Student: The target is a homeobox domain-containing protein from Rotaria.

Its sequence is: MAFYGLNPDLLAQCARKFAQAEQKFTNEQLEYLRQYYTVNKYPLSHDFQAIAKQWNIDDFHFNISLDYWFLGRRMAEQEIVERRDQGRIAAA

The starting nanobody is: QLQLVESGGGLVQAGGSMRLSCAASGSISSYMMGWHRQAPGKQRELVAAIIVGLTNLDDSVKGRFTISRDNTKNTVYLQMNSLKVEDTAVYYCARYDFVKNEPDYWGQGTQVTVSS

Predicted structure:
């Protein structure tokens, strides 16, 4: 599914970055992030810093991994919304 | 309420270069940002997009245009090199809402005119 004319290769790169980010997080961290997403789907740089700080992580690459994780979550939510609107969610 | 302000457009000879800027009134760091263009009598088309550190360019501008951003300045750039007459258009900056799969804010547009 194309996001507003995006190249399929870019979408595949986003999916790979999301998968790589998920491999970096513990199960406890992932549960926290899933709950966080329900409240704030578009965290800013300072939000990522606050999340990482609560885990005592001061690592630029970790914050980038958070950014890709939230991107991937938004992409997954968008796919569900489009499938529901097209009447395909019930088949999945 | 986010505002996007484009600058840098104008008249340039074919083969020349130009850099467009899009200044945002607030943080854009988590959002996909893009440049669209609309030539007279044509539909608006996505030219370039940037999301986190990943970029995408329309095939018609690959090798000639580069999109970048500076999150500390809340600004997105479009570097346009080797400009052609067919690049003549109004260029618009946009922020995207991935959940709604649509742009949620647009700039006013800046005219780029490439003369032969």
């Amino acid at each position: 599914m194309a996001f507003y004319g995006l190249n399929p290769d870019l979408l595949a790169q986003c999916a790979r970055k999301f998968a790589q980010a998920e491999q970096k997080f513990t199960n406890e961290q992932l549960e926290y992030l899933r709950q966080y997403y329900t409240v704030n789907k578009y965290p800013l740089s300072h939000d990522f810093q606050a999340i990482a700080k609560q885990w005592n992580i001061d690592d630029f690459h970790f914050n980038i991994s958070l950014d890709y994780w939230f991107l991937g979550r938004r992409m997954a939510e968008q796919e569900i919304v489009e499938r529901r609107d097209q009447g395909r969610i019930a088949a999945a | 309420q986010l505002q996007l302000v484009e600058s840098g457009g104008g008249l340039v000879q074919a083969g020349g270069s130009m850099r467009l800027s899009c200044a945002a009134s607030g943080s854009i760091s988590s959002y996909m940002m893009g440049w669209h263009r609309q030539a007279p009598g044509k539909q608006r088309e996505l030219v370039a997009a940037i999301i986190v550190g990943l970029t995408n360019l329309d095939d018609s501008v690959k090798g000639r245009f580069t999109i970048s951003r500076d999150n500390t300045k809340n600004t997105v750039y479009l570097q346009m090199n080797s400009l052609k007459v067919e690049d003549t258009a109004v260029y618009y900056c946009a922020r995207y809402d991935f959940v709604k799969n649509e742009p949620d804010y647009w700039g006013q547009g800046t005219q780029v005119t490439v003369s032969s």

Tutor: All the structures and binding changes here are computed by a model that predicts each variant's interface, and none is measured.

Student: Numbering straight along each chain, what does K100R in the binder's CDR3 do?

Tutor: Predicted affinity stays about level. Lysine only grazes the target's Q78, and so does arginine, which suggests that either long, positive side chain serves here. The binder's N56 picks up contacts with target G5 and L6 to no clear benefit, so the starting design remains the parent sequence.

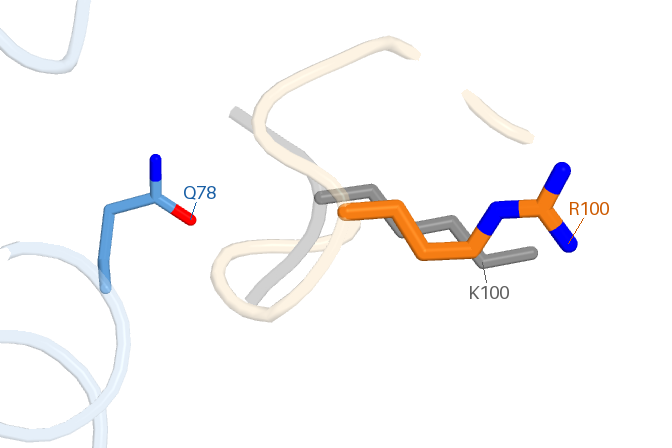
K100R is shown by target Q78, with the old side chain gray, the new one orange and the target's residues blue. Only one of the repeated predictions is pictured each time, with dashes for its possible hydrogen bonds; the discussion ignores those that don't recur across predictions.

Student: What about L54F in CDR2?

Tutor: This mutant ranks worse and is dropped. Leucine nestles among the target's L10, Q13, C14, K17 and Y68, whereas with phenylalanine the model cannot place the binder reliably. The rigid ring may be a poor match for that space.

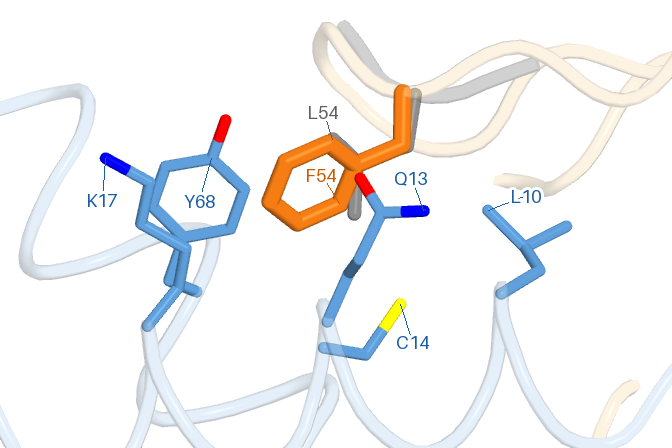
L54F is shown with target L10, Q13, C14, K17 and Y68.

Student: How does F98L in CDR3 fare?

Tutor: It is predicted to boost binding, and it joins the parent sequence. Phenylalanine lies against target F3 and L71, with a backbone hydrogen bond to Y42. Leucine only brushes those residues and Q78, while the binder's V99 gains contact with target R74. A smaller side chain may let the loop settle differently, though the contacts alone don't explain the gain.

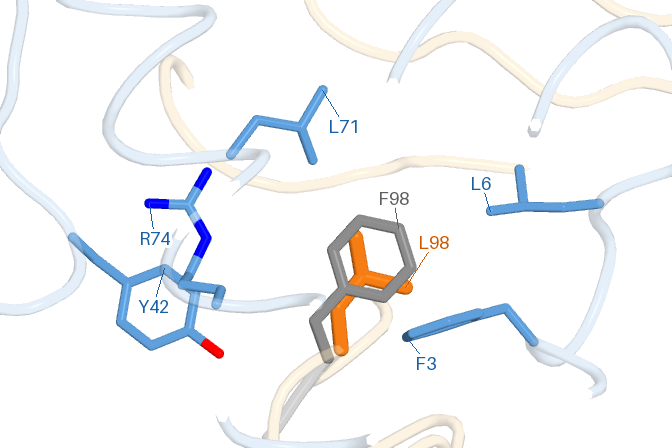
F98L is shown with target F3, L6, Y42, L71 and R74.

Student: And G53D, in CDR2?

Tutor: Predicted affinity rises, so the parent sequence now carries G53D/F98L. Glycine hardly reaches the target's Y68, but aspartate hydrogen bonds to it through both backbone and side chain. The whole binder also shifts: its S30 bonds to target D67, its M32 meets L10 and its I51 meets C14, while its S27 leaves target L44 and its S30 leaves Y42 and P43. The benefit could come from the bonds to Y68, the new seating, or both.

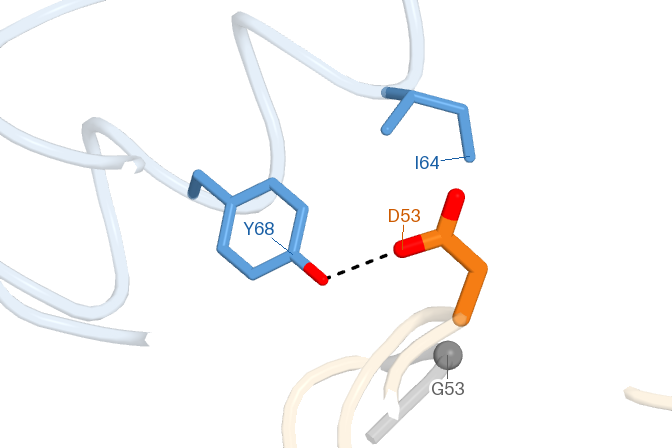
G53D is shown with target I64 and Y68.

Student: What happens next door with V52N?

Tutor: The predicted effect is strongly negative, and valine stays. It rests against the target's I64, D67 and Y68, and the asparagine mutant has no dependable bound structure. A polar amide probably makes a poor substitute for a compact hydrocarbon there.

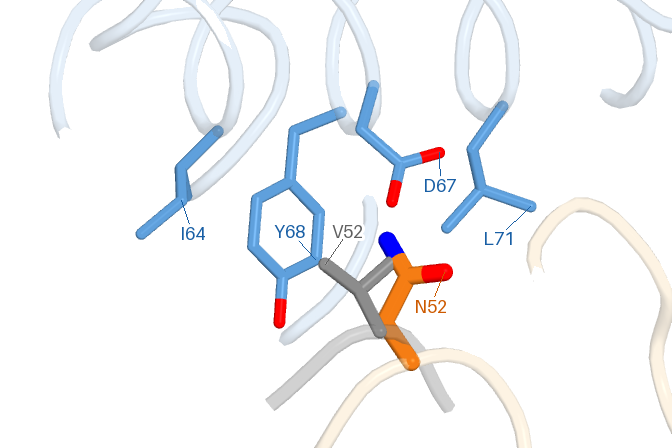
V52N is shown with target I64, D67, Y68 and L71.

Student: What does the model make of M32Y in CDR1?

Tutor: It ranks worse, so methionine is kept. Tyrosine preserves methionine's contacts with target L6 and L10 and adds hydrogen bonds to the backbone of G5 and N7. However, the binder's framework residues H36 and W106 both lose target Y4. Making room for the ring may cost more than the new bonds return.

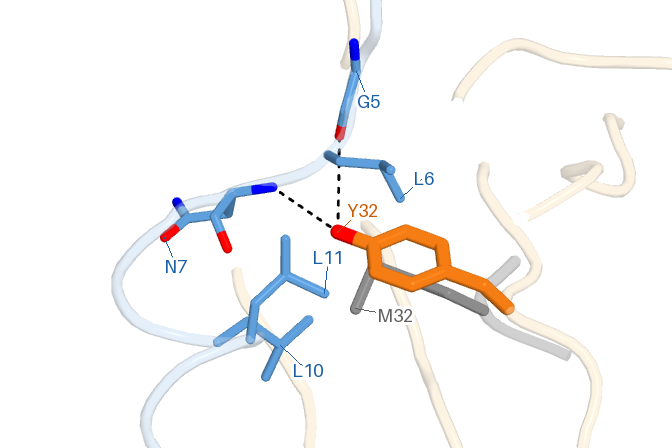
M32Y is shown with target G5, L6, N7, L10 and L11.

Student: Back in CDR2, how about L54I?

Tutor: That change is predicted to diminish binding and is set aside. Isoleucine touches the same target residues as leucine, L10, Q13, C14, K17 and Y68, so the contacts offer no explanation. Taken with L54F, it suggests that shape matters here as well as hydrophobicity.

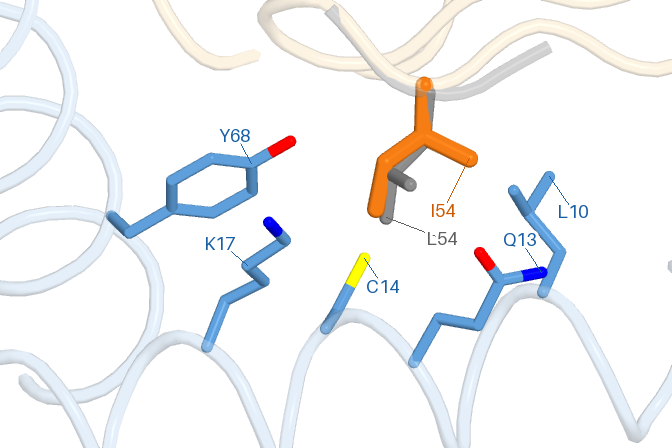
L54I is shown among target L10, Q13, C14, K17 and Y68.

Student: And I51P in the same loop?

Tutor: By the model, this mutant is far less likely to bind, and isoleucine stays. It sits against the target's L10, C14 and L71, while proline leaves the binder's placement uncertain. Proline has less hydrophobic reach and no backbone NH, so it may disturb both the packing and the start of the loop.

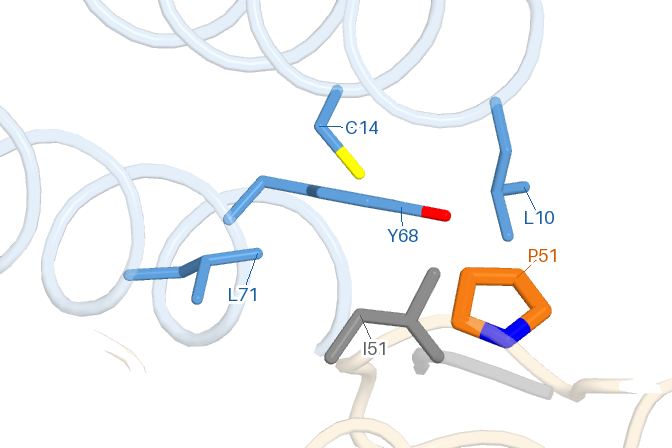
I51P is overlaid on the parent sequence's pose, with target L10, C14, Y68 and L71.

Student: What does D53P do?

Tutor: Predicted affinity falls sharply, so aspartate is retained. The model finds no convincing complex for the mutant. Proline cannot reproduce aspartate's side-chain hydrogen bond to target Y68, and its ring may forbid a CDR2 turn that both glycine and aspartate allow.

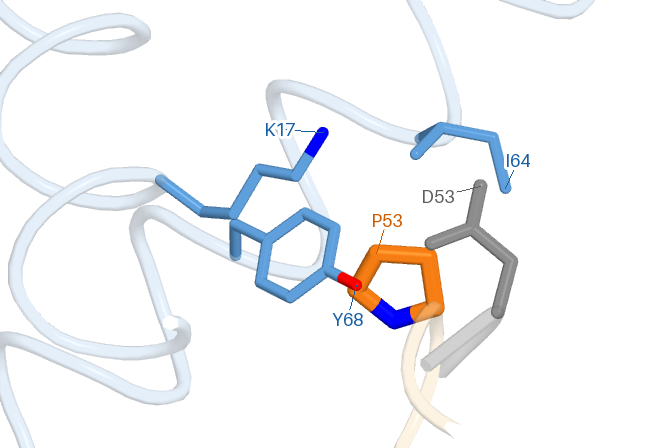
D53P is overlaid on the parent sequence's pose, with target K17, I64 and Y68.

Student: How does Y96D in CDR3 turn out?

Tutor: The predicted effect is negative, and the change is dropped. Tyrosine leans on the target's L6, whereas aspartate makes no lasting contact. The binder's M32, H36 and I51 also lose target L10, Y4 and C14, respectively, although its S29 gains a hydrogen bond to target S45. The ring plausibly supports a wider nonpolar patch that a short, charged side chain cannot.

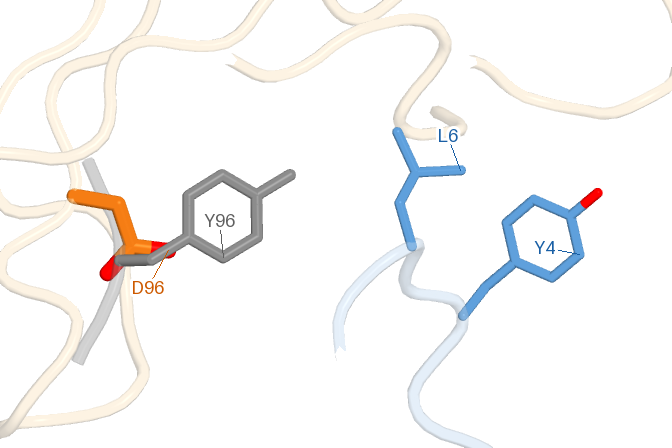
Y96D is shown with target Y4 and L6.

Student: What about L54R?

Tutor: It ranks far worse, and leucine stays. With arginine, no trustworthy arrangement of the complex emerges. The change would bring a long, positive side chain to where leucine meets target L10, C14 and Y68, and close to the positive K17. Poor fit could explain all three replacements here, with charge perhaps adding to this one's penalty.

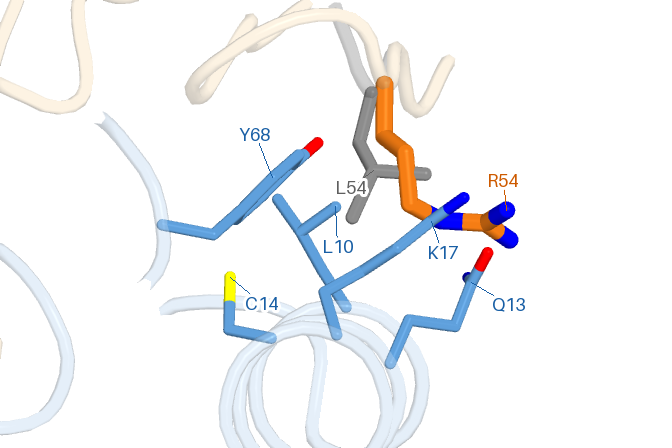
L54R is overlaid on the parent sequence's pose, with target L10, Q13, C14, K17 and Y68.

Student: And V52L?

Tutor: It is predicted to diminish binding greatly, so the parent sequence keeps valine. Leucine still meets target I64, D67 and Y68, but the binder's S30 loses its hydrogen bond to D67. That hardly accounts for so large a drop. Since asparagine also fares badly, the site may need valine's compact shape, branched close to the backbone.

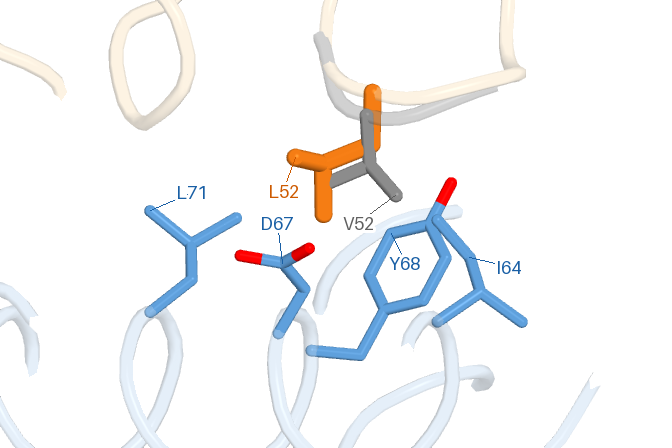
V52L is shown with target I64, D67, Y68 and L71.

Student: Turning to CDR1, what does S30I do?

Tutor: Predicted affinity falls, and serine is kept. Isoleucine preserves the backbone hydrogen bond to target R74 and lies against Y42 and R74, but gives up serine's bond to D67. This partly charged patch may suit a small polar residue better.

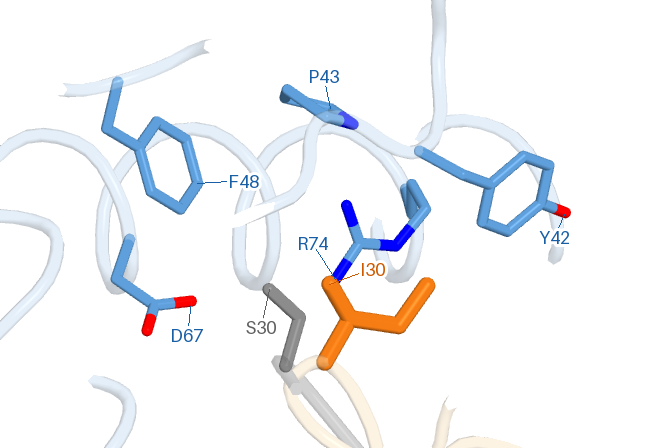
S30I is shown with target Y42, P43, F48, D67 and R74.

Student: How about its neighbor, with Y31V?

Tutor: This mutant ranks about the same and is not carried forward. Valine touches target Y42, as tyrosine does. The binder's S27 gains target P43 and L44 and its S29 gains F48, while its S30 loses the bond to D67 and its D53 the backbone bond to Y68. These shifts may cancel, and the aromatic ring seems dispensable.

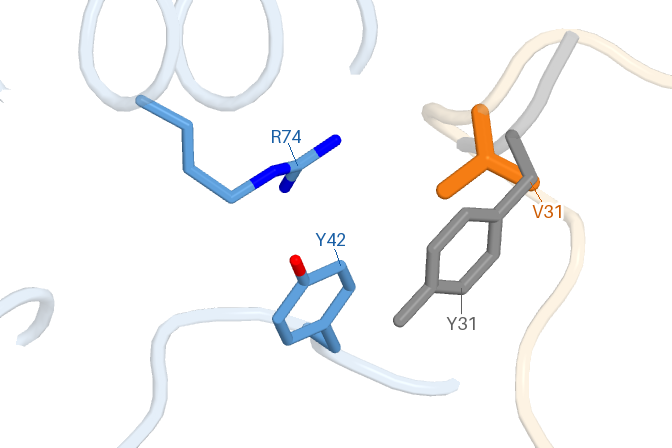
Y31V is shown with target Y42 and R74.

Student: What is the outcome for S30R?

Tutor: The model rates it less likely to bind, so it is left out. Arginine replaces serine's hydrogen bond to target D67 with a salt bridge, keeps the backbone bond to R74, and reaches P43 and F48. Elsewhere, the binder's N56 gains target L10 and its V52 loses I64. Even with a matching charge, the extra bulk may unsettle the nearby fit.

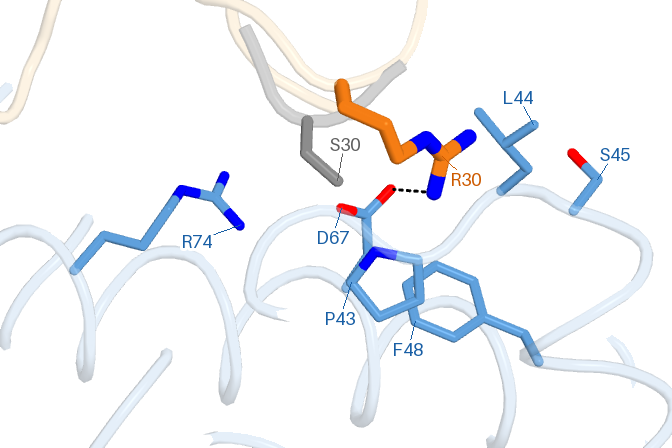
S30R is shown with target P43, L44, S45, F48, D67 and R74.

Student: And S30V?

Tutor: It too ranks worse, leaving serine in place. Like isoleucine, valine rests on target Y42 and R74 and holds the backbone bond to R74 without bonding to D67. The binder's H36 also loses target Y4. All three replacements are larger than serine, so size is a likelier shared cause than losing D67, which arginine still engages.

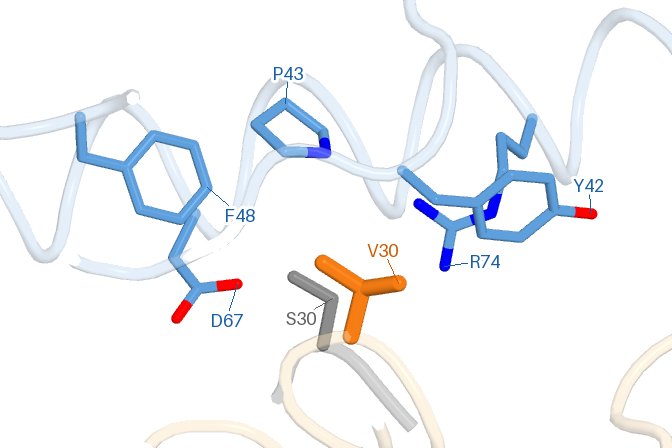
S30V is shown with target Y42, P43, F48, D67 and R74.

Student: What happens with Y31P?

Tutor: Predicted affinity rises markedly, and the change enters the parent sequence. Where tyrosine lies on target Y42, proline lies on L71. The binder's I28 and S29 take over at Y42, and its framework L46 meets target L6. Meanwhile its S30 loses the bond to target D67, and its M32 leaves L6 and L10. Valine brings no such gain, so shrinking the side chain seems insufficient. Proline's constrained backbone may hold CDR1 in a shape that suits this surface.

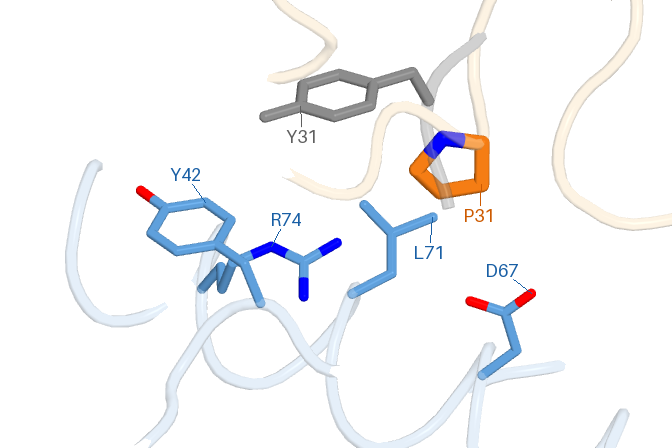
Y31P is shown with target Y42, D67, L71 and R74.

Student: What does N56G in CDR2 do?

Tutor: The predicted effect is large and negative, so asparagine stays. It sits against the target's L10, while glycine has no stable contact, and the binder's S29 loses target Y42 as well. Removing the side chain may both uncover L10 and loosen the loop.

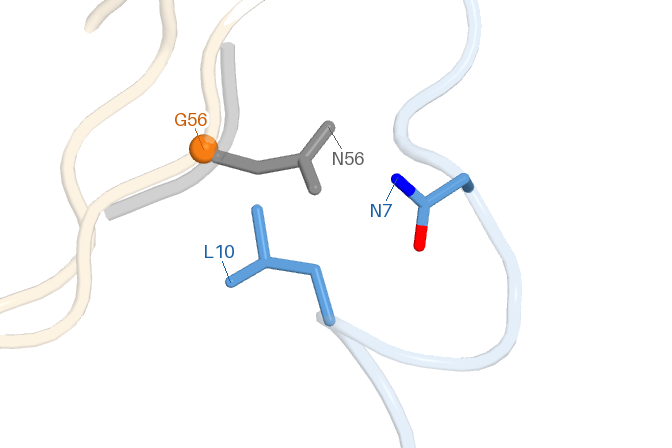
N56G is shown with target N7 and L10.

Student: Which design ranks best overall?

Tutor: The Y31P/G53D/F98L mutant, which ranks far better than the start and has a confidently predicted interface.

Its sequence is: QLQLVESGGGLVQAGGSMRLSCAASGSISSPMMGWHRQAPGKQRELVAAIIVDLTNLDDSVKGRFTISRDNTKNTVYLQMNSLKVEDTAVYYCARYDLVKNEPDYWGQGTQVTVSS

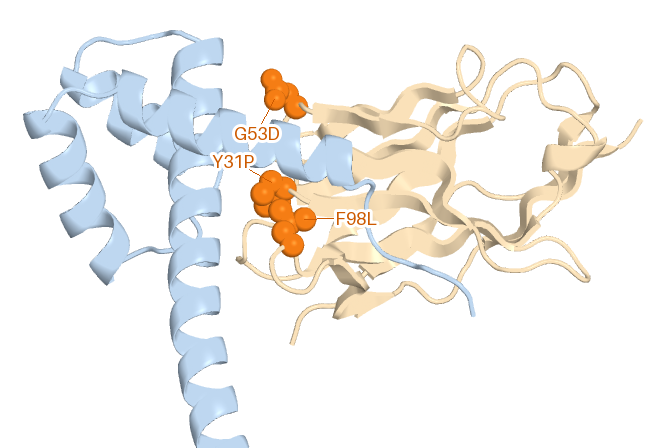
The whole complex is shown with the target pale blue, the binder pale orange and the side chains of Y31P/G53D/F98L as orange spheres.

Student: So what does this target want from a binder?

Tutor: The predictions favor a closely fitted CDR2 against the target's helices. That means hydrophobic I51 at target L6, L10 and C14, compact V52 at I64, D67 and Y68, and L54 at Q13, C14, K17 and Y68. Alongside them, the binder's D53 hydrogen bonds to target Y68 and its N56 covers L10.

In CDR1 they favor a small serine at 30 and proline at 31 against target L71, with the binder's I28 and S29 on Y42. In CDR3 they favor aromatic Y96 on target L6 and leucine at 98, which ends up on L71 and M75, while position 100 accepts lysine or arginine. The framework takes part too, with H36, R44 and W106 around target Y4.

They disfavor bulk at binder positions 30 and 32, proline at 51 or 53, arginine at 54, aspartate at 96 and glycine at 56. Even conservative hydrophobic swaps at 52 and 54 lower predicted affinity, so preserving side-chain shape there looks like the safest choice.